# Fitting a nanobody to a helical surface of a Funneliformis protein

The binder covers a mostly helical surface of 13758_t:CDS:1, a protein from Funneliformis, where aromatic rings lie among polar and charged side chains. All structures here are models, and every effect on binding is a computed judgment of the interface rather than a measurement.

Target sequence: MLEVIEVTDVPPNTPDPKILDKWTQTDVKNHFRNQFVSKMRRYNITHYELESFLSQKLIGRDLLYVTFDVTYSFGMSYGSARRIFEEIERLKLR

Starting nanobody (VHH): EVQLVESGGGLVQAGGSLRLSCVASGITVRGRDMAWYRQPPGNERDWVATIEGGKPHYADSVKGRFTVSRDNAKNTLYLQMNSLEPEDTATYYCWDMLLDIWGQGTLVTVSS

Predicted starting complex, target first:
């Protein structure tokens, strides 16, 4: 359960994050909208690309299995799909 | 201080039309990336439409019925809503992407 492969350390007194395969649609939307505000728009991901991705009604379990090709099929530019897919892969390593 | 103020909500019969306004102060709307969201009663906030790089984009549920536009002279973003359905009932919010600020919302109720 708490066997975690992380890219960065979590501070010692932070509550354990919800594991990805338990994320609801709401959890997915909140995460990616926050990532858009905090960093993704700096990488030229457009807002409509983000919302088109989120309109796929993905839950955390879907993210475990989504491929780059499927991500790209949601109507994003290649670069935006790559950045969103990289964030999905980062979430799997948490 | 930057503010977005939505108005134009109200009660309308199904099949009817309504135009929402989002009046900005502290910024000009010209050339800005902005969006409309809505929150149906008891549900989370859903994306409706975006104007980005001067181009409109719409959620599938509203394509062909809703139109986003701007009046730069009035510093106002509009959402024209046609062929309204009871499922369009929600509080509608205007959002400025750069500043990540929201208006207070305007309620639209579509009766059958």

Numbering runs sequentially along each chain, not by an antibody scheme. At the start, target His47 is surrounded by the binder's framework residues Tyr37 and Trp47, by Thr50 and Glu52 of the CDR2 loop, and by Trp95 and Met97 of CDR3. CDR2 also meets target Thr46 and Tyr48, while CDR3 reaches target Phe36, Val37 and Arg41.

Every edit is made in the binder and compared with the reference, the best design so far.

## Trial 1

What happens when Leu98Ala/Asp100Asn trims a side chain and removes a charge in CDR3?

Result: Predicted affinity rises, and this becomes the reference. Leu98's backbone hydrogen bond to target Arg41 gives way to a faint contact, while Asn100 rests on target Val37 as aspartate did. The binder shifts, bringing its Glu44 against target Lys29. Neither edit can be credited separately.

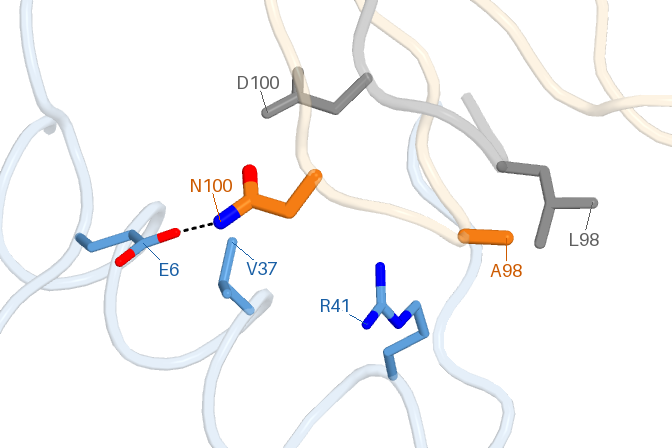
Leu98Ala/Asp100Asn, with old side chains in gray, new ones in orange, and target Glu6, Val37 and Arg41 in blue. Throughout, dashed lines are the polar contacts of just the one model drawn; the text follows the consensus of the predictions, so the two can differ.

## Trial 2

How does His57Ile, exchanging a polar ring for a branched hydrocarbon in CDR2, fare?

Result: It underperforms in silico. Isoleucine still lies against target Tyr48, but binder Glu52 loses its hydrogen bond to that residue's backbone. Histidine may help position the surrounding loop.

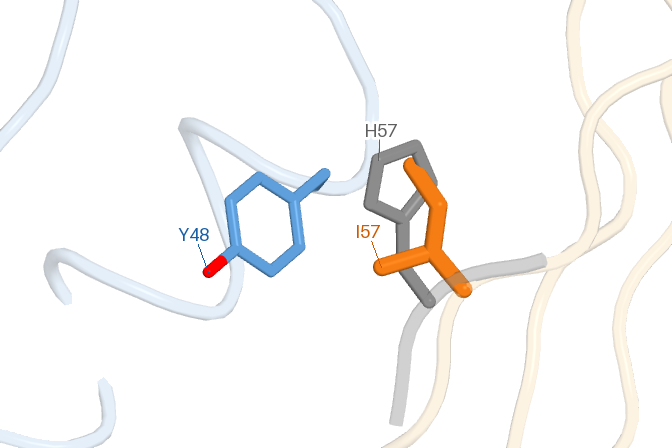
His57Ile beside target Tyr48.

## Trial 3

What does shortening a polar CDR3 side chain with Asn100Ser do?

Result: Computed binding goes down. Asparagine leans on target Val37, whereas serine makes no lasting contact, probably for lack of reach.

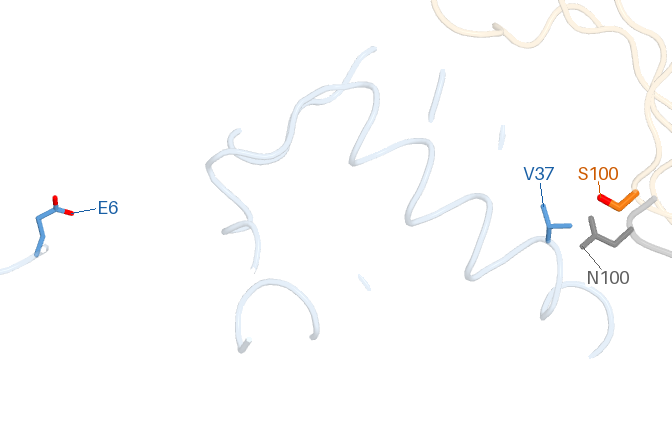
Asn100Ser with target Glu6 and Val37.

## Trial 4

What follows from Glu52Lys/His57Tyr/Trp95Thr, spanning CDR2 and CDR3?

Result: Predicted affinity falls sharply. In the reference, Glu52 hydrogen-bonds to the backbone of target His47 and Tyr48, whose side chains are covered in part by binder Trp95 and His57. The variant cannot be placed reliably, so its contacts are unknown. Charge reversal and the loss of a large ring are both plausible costs.

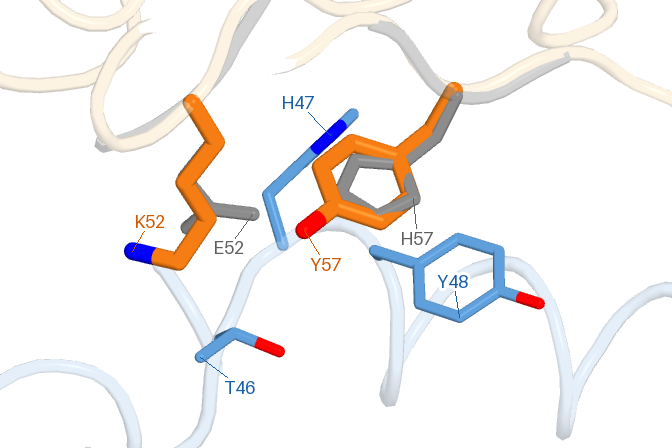
Glu52Lys/His57Tyr laid onto the reference pose, with target Thr46, His47 and Tyr48.

## Trial 5

How does a longer, acidic side chain, Asn100Glu, compare?

Result: The calculation disfavors it. Packing against target Val37 dwindles to a graze of Val37 and Ser38. The binder moves, separating its Trp47 from target His47 and its Met97 from target Phe36. The extra length may be hard to accommodate.

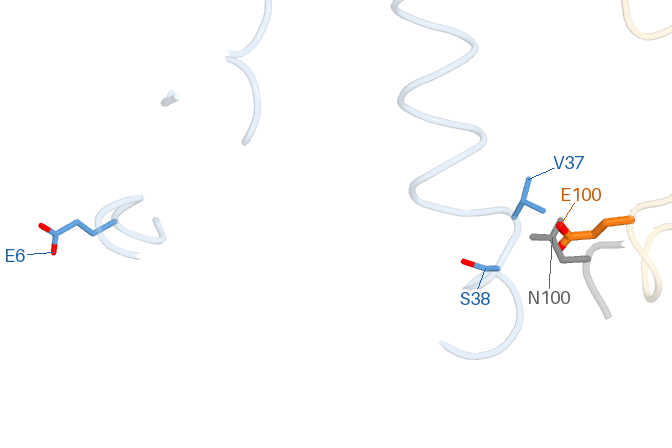
Asn100Glu with target Glu6, Val37 and Ser38.

## Trial 6

What if Glu52Gln/Met97Thr neutralizes a CDR2 acid and shortens a CDR3 side chain?

Result: The pair is predicted to impair binding severely, and no dependable pose emerges. Glutamine may accept Glu52's backbone hydrogen bonds less well, and threonine may not span target Phe36, Arg41 and His47 as methionine does.

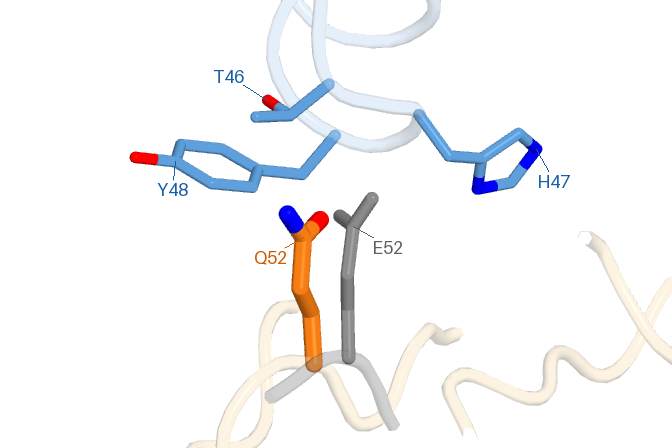
Glu52Gln with target Thr46, His47 and Tyr48.

## Trial 7

What comes of Asn100Thr, which branches close to the backbone?

Result: Predicted affinity falls. Threonine keeps asparagine's contact with target Val37, although the binder repositions. The contacts alone do not explain the loss.

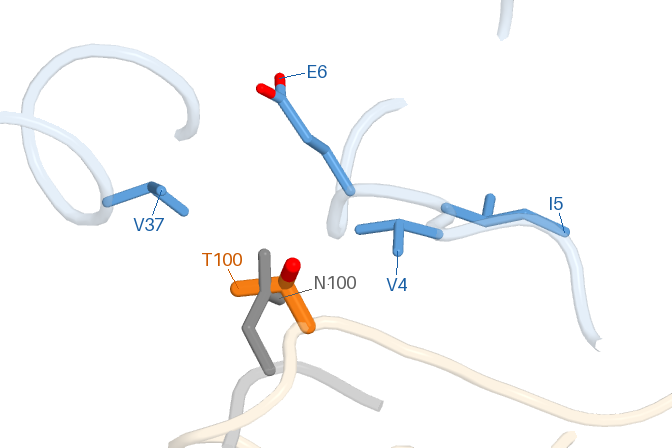
Asn100Thr with target Val4, Ile5, Glu6 and Val37.

## Trial 8

What does Glu52Thr do by itself in CDR2?

Result: Computed binding goes down steeply. Glutamate lies against target Thr46 and His47 and bonds to the backbone of His47 and Tyr48. Threonine holds no stable contact, and the pose changes. Where the target passes from loop into helix, exposed backbone NH groups probably suit a carboxylate long enough to reach them.

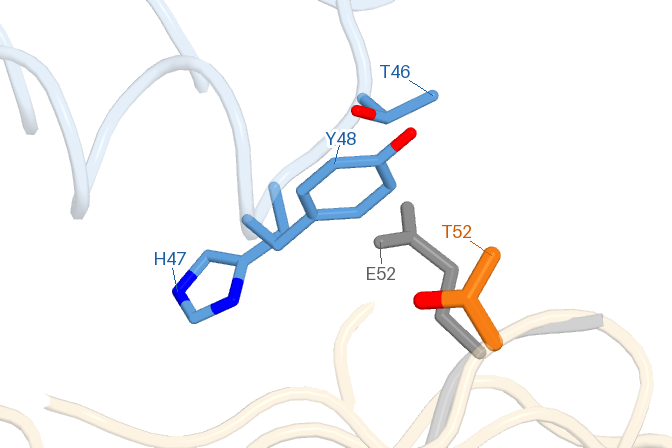
Glu52Thr with target Thr46, His47 and Tyr48.

## Trial 9

How does Ala35His/His57Phe/Asn100Ala, one edit in each CDR, turn out?

Result: It is strongly disfavored by the calculation. The original residues respectively brush target His47 and rest on Tyr48 and Val37, but the variant's placement is uncertain. Crowding at position 35 could contribute, as could lost polar groups at the other two.

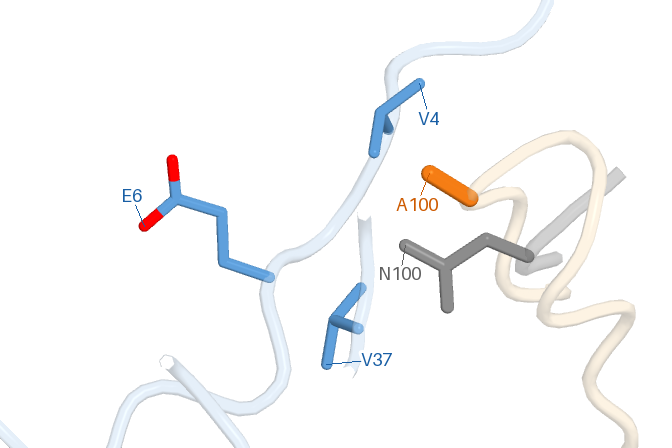
Asn100Ala with target Val4, Glu6 and Val37.

## Trial 10

What is the effect of removing a positive charge from CDR1 with Arg30Ser?

Result: Predicted affinity is essentially unchanged, and the reference stays. Neither residue consistently touches the target, which likely explains the indifference.

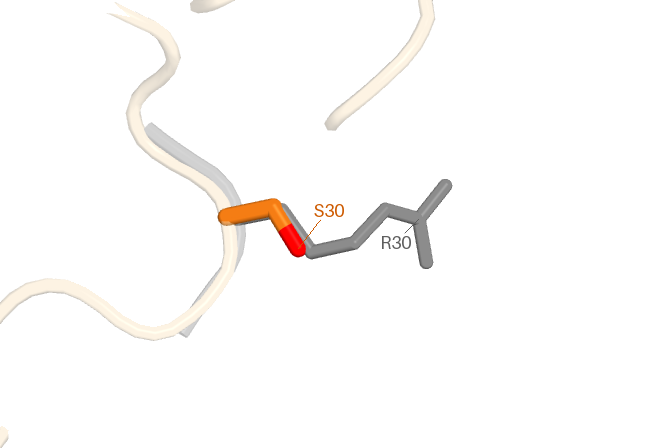
Arg30Ser, with no target residue near enough to draw.

## Trial 11

Where does Ala35Gln/Glu52Thr/His57Met, across CDR1 and CDR2, lead?

Result: The variant underperforms badly in silico. The reference's contacts with target Thr46, His47 and Tyr48 give way to an unresolved arrangement. Glu52Thr was very costly alone and may suffice to explain this.

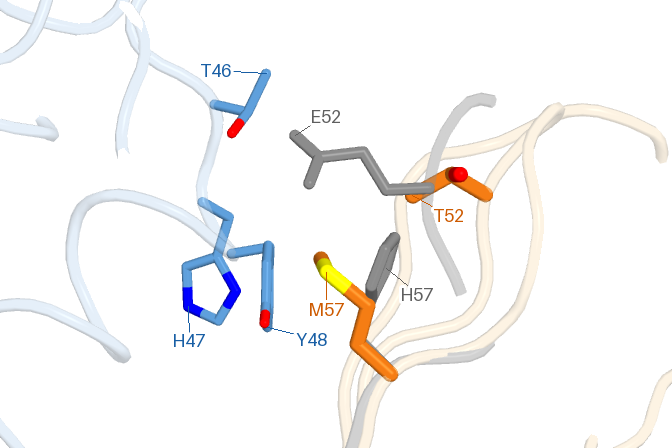
Glu52Thr/His57Met overlaid on the reference pose, with target Thr46, His47 and Tyr48.

## Trial 12

What if Thr50Leu/Glu52Ser/His57Ile makes CDR2 less polar?

Result: Computed binding drops a long way, with no trustworthy pose. Leucine's side chain cannot reproduce Thr50's hydrogen bond to target His47, serine probably lacks Glu52's reach, and His57Ile was already unfavorable alone.

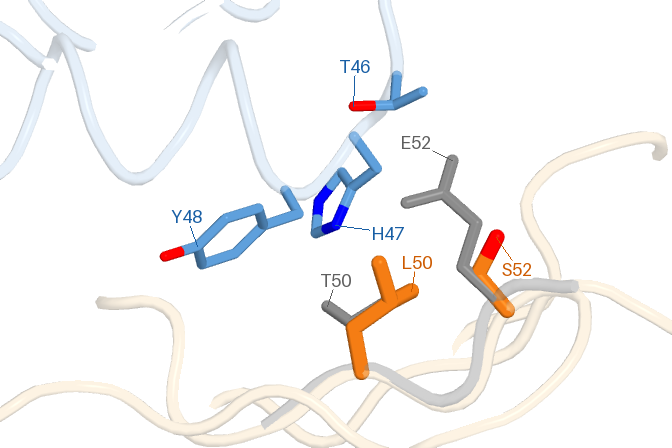
Thr50Leu/Glu52Ser placed on the reference pose, with target Thr46, His47 and Tyr48.

## Trial 13

How does Glu52Thr/Asn100Lys, which makes the binder more positive, perform?

Result: It is predicted to impair binding greatly. The old residues engage target Thr46 through Tyr48 and Val37, while the new ones cannot be located with confidence. Because Glu52Thr is present, lysine's own effect is unclear.

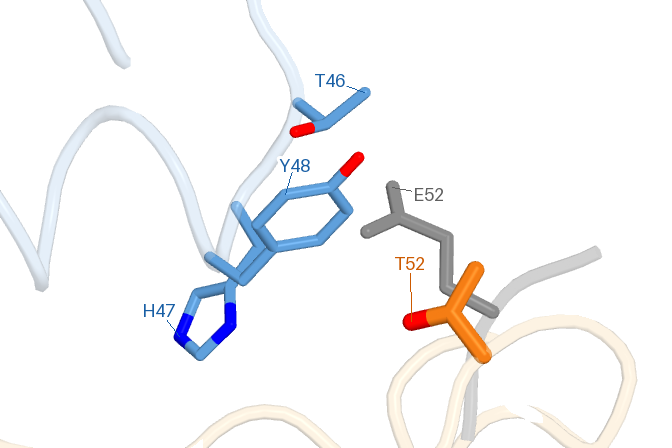
Glu52Thr beside target Thr46, His47 and Tyr48.

## Trial 14

What happens when Thr50Asn swaps a CDR2 hydroxyl for an amide?

Result: The variant outperforms the reference in silico and replaces it. Asparagine keeps the hydrogen bond to target His47 without threonine's packing. Elsewhere, binder Asp46 gains a salt bridge to target Arg33, and binder Glu44 no longer rests on target Lys29. The amide may allow a small adjustment that favors the new charge pair.

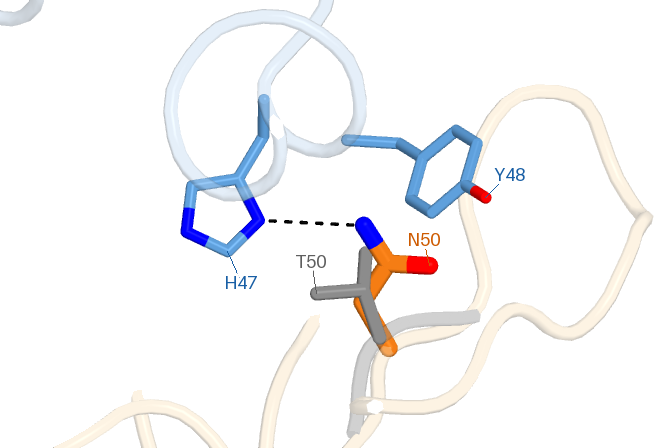
Thr50Asn with target His47 and Tyr48.

## Trial 15

What does the hydrophobic CDR2 edit His57Leu bring?

Result: Predicted affinity falls heavily. Histidine sits against target Tyr48, but with leucine the model finds no convincing placement. Together with His57Ile, this suggests that hydrocarbon bulk cannot replace the flat, polar ring.

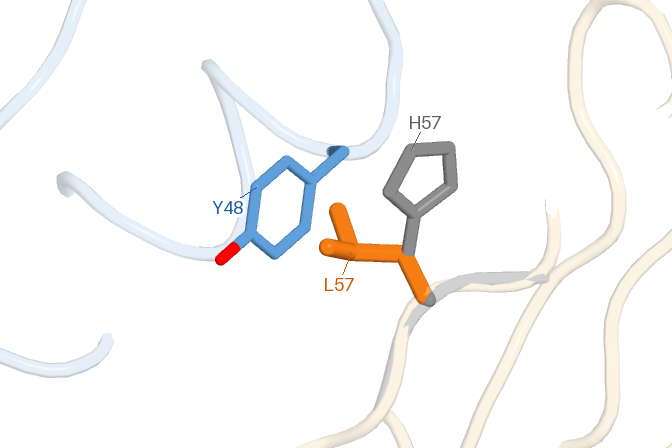
His57Leu laid onto the reference pose, with target Tyr48.

## Trial 16

How does a large aromatic in CDR3, Asn100Trp, fare?

Result: The calculation strongly disfavors it. Tryptophan still contacts target Val37, but the binder is displaced and its Asp46 loses the salt bridge to target Arg33. Bulk here may disturb distant parts of the interface.

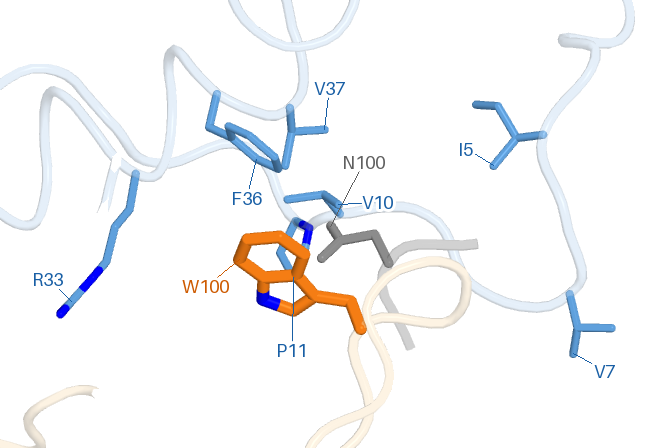
Asn100Trp amid target residues including Arg33, Phe36 and Val37.

## Trial 17

What follows from Asn50Lys/His57Leu/Tyr58Leu, all in CDR2?

Result: Computed binding goes down drastically. In the reference, Asn50 bonds to target His47, while His57 meets target Tyr48 and Tyr58 only skims it. The variant has no reliable pose. His57Leu could account for that alone, leaving the other edits hard to judge.

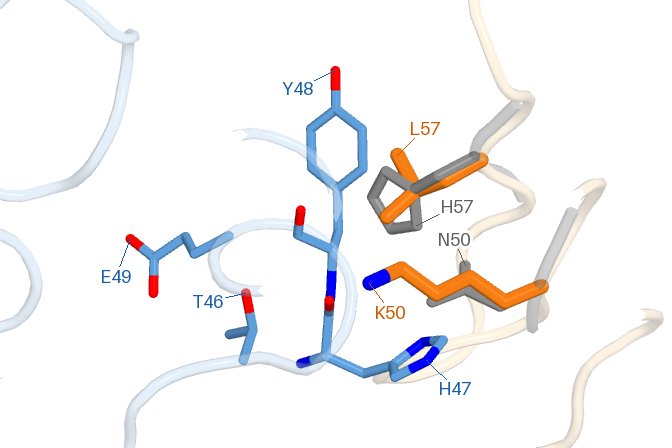
Asn50Lys/His57Leu overlaid on the reference pose, with target Thr46, His47, Tyr48 and Glu49.

## Trial 18

What if Arg30Glu/Ala98Thr/Asn100Asp adds a hydroxyl and makes CDR1 and CDR3 more negative?

Result: The combination is predicted to improve binding and becomes the reference. Thr98 hydrogen-bonds to target Arg41, which alanine only grazed. The restored Asp100 stays against target Val37, and position 30 still has no steady partner. Binder Asp33 gains a salt bridge to target Arg41, and binder Trp95 regains contact with target Phe36. Better pairing around Arg41 is a plausible cause, though no edit is isolated.

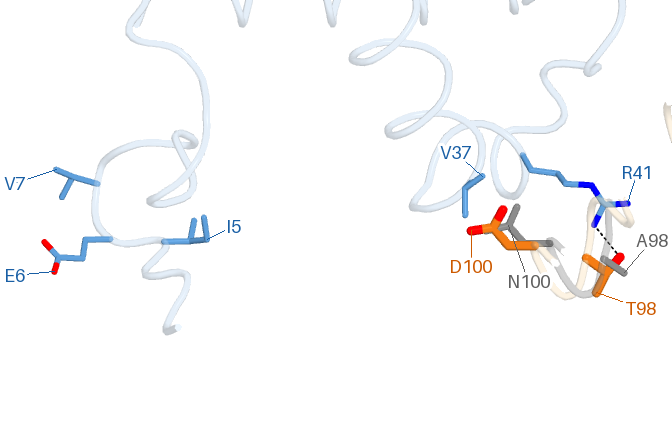
Ala98Thr/Asn100Asp with target Ile5, Glu6, Val7, Val37 and Arg41.

## What this target wants from a binder

The best design comes from trial 18 and differs from the start by Arg30Glu/Thr50Asn/Leu98Thr. It far outperforms the start in silico, and its interface is modelled with moderate confidence.

Final sequence: EVQLVESGGGLVQAGGSLRLSCVASGITVEGRDMAWYRQPPGNERDWVANIEGGKPHYADSVKGRFTVSRDNAKNTLYLQMNSLEPEDTATYYCWDMTLDIWGQGTLVTVSS

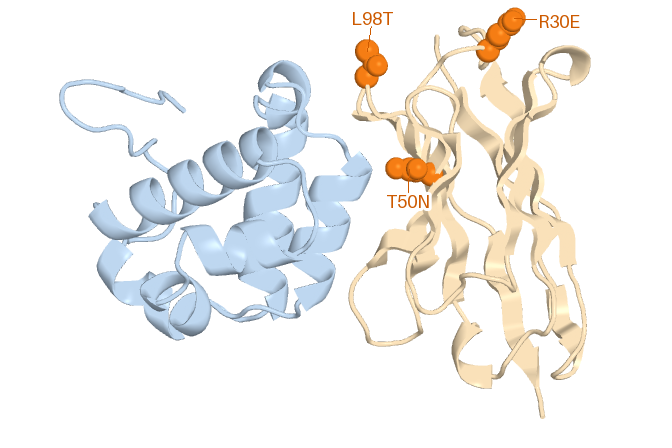
The final complex, with the target pale blue, the binder pale orange and the side chains of Arg30Glu/Thr50Asn/Leu98Thr as orange spheres.

The predictions favor an interface centered on target His47 and Tyr48. In the binder, that means glutamate at 52 to reach their backbone, histidine at 57 against Tyr48, and a compact hydrogen-bonding residue at 50, with asparagine ahead of threonine. Binder Tyr37, Trp47, Trp95 and Met97 supply aromatic and hydrophobic packing, though none is tested alone.

Around this center, the favored design meets the target's positive charges with polar and acidic partners: binder Thr98 and Asp33 for Arg41, Glu44 and Asp46 for Lys29, and Asp46 for Arg33. Against target Val37, binder position 100 does best with asparagine or aspartate.

The predictions argue against shortening Glu52, putting isoleucine or leucine at 57, and using serine, threonine, glutamate or tryptophan at 100. Keeping a local contact is not enough for computed binding when the edit unsettles the rest of the interface.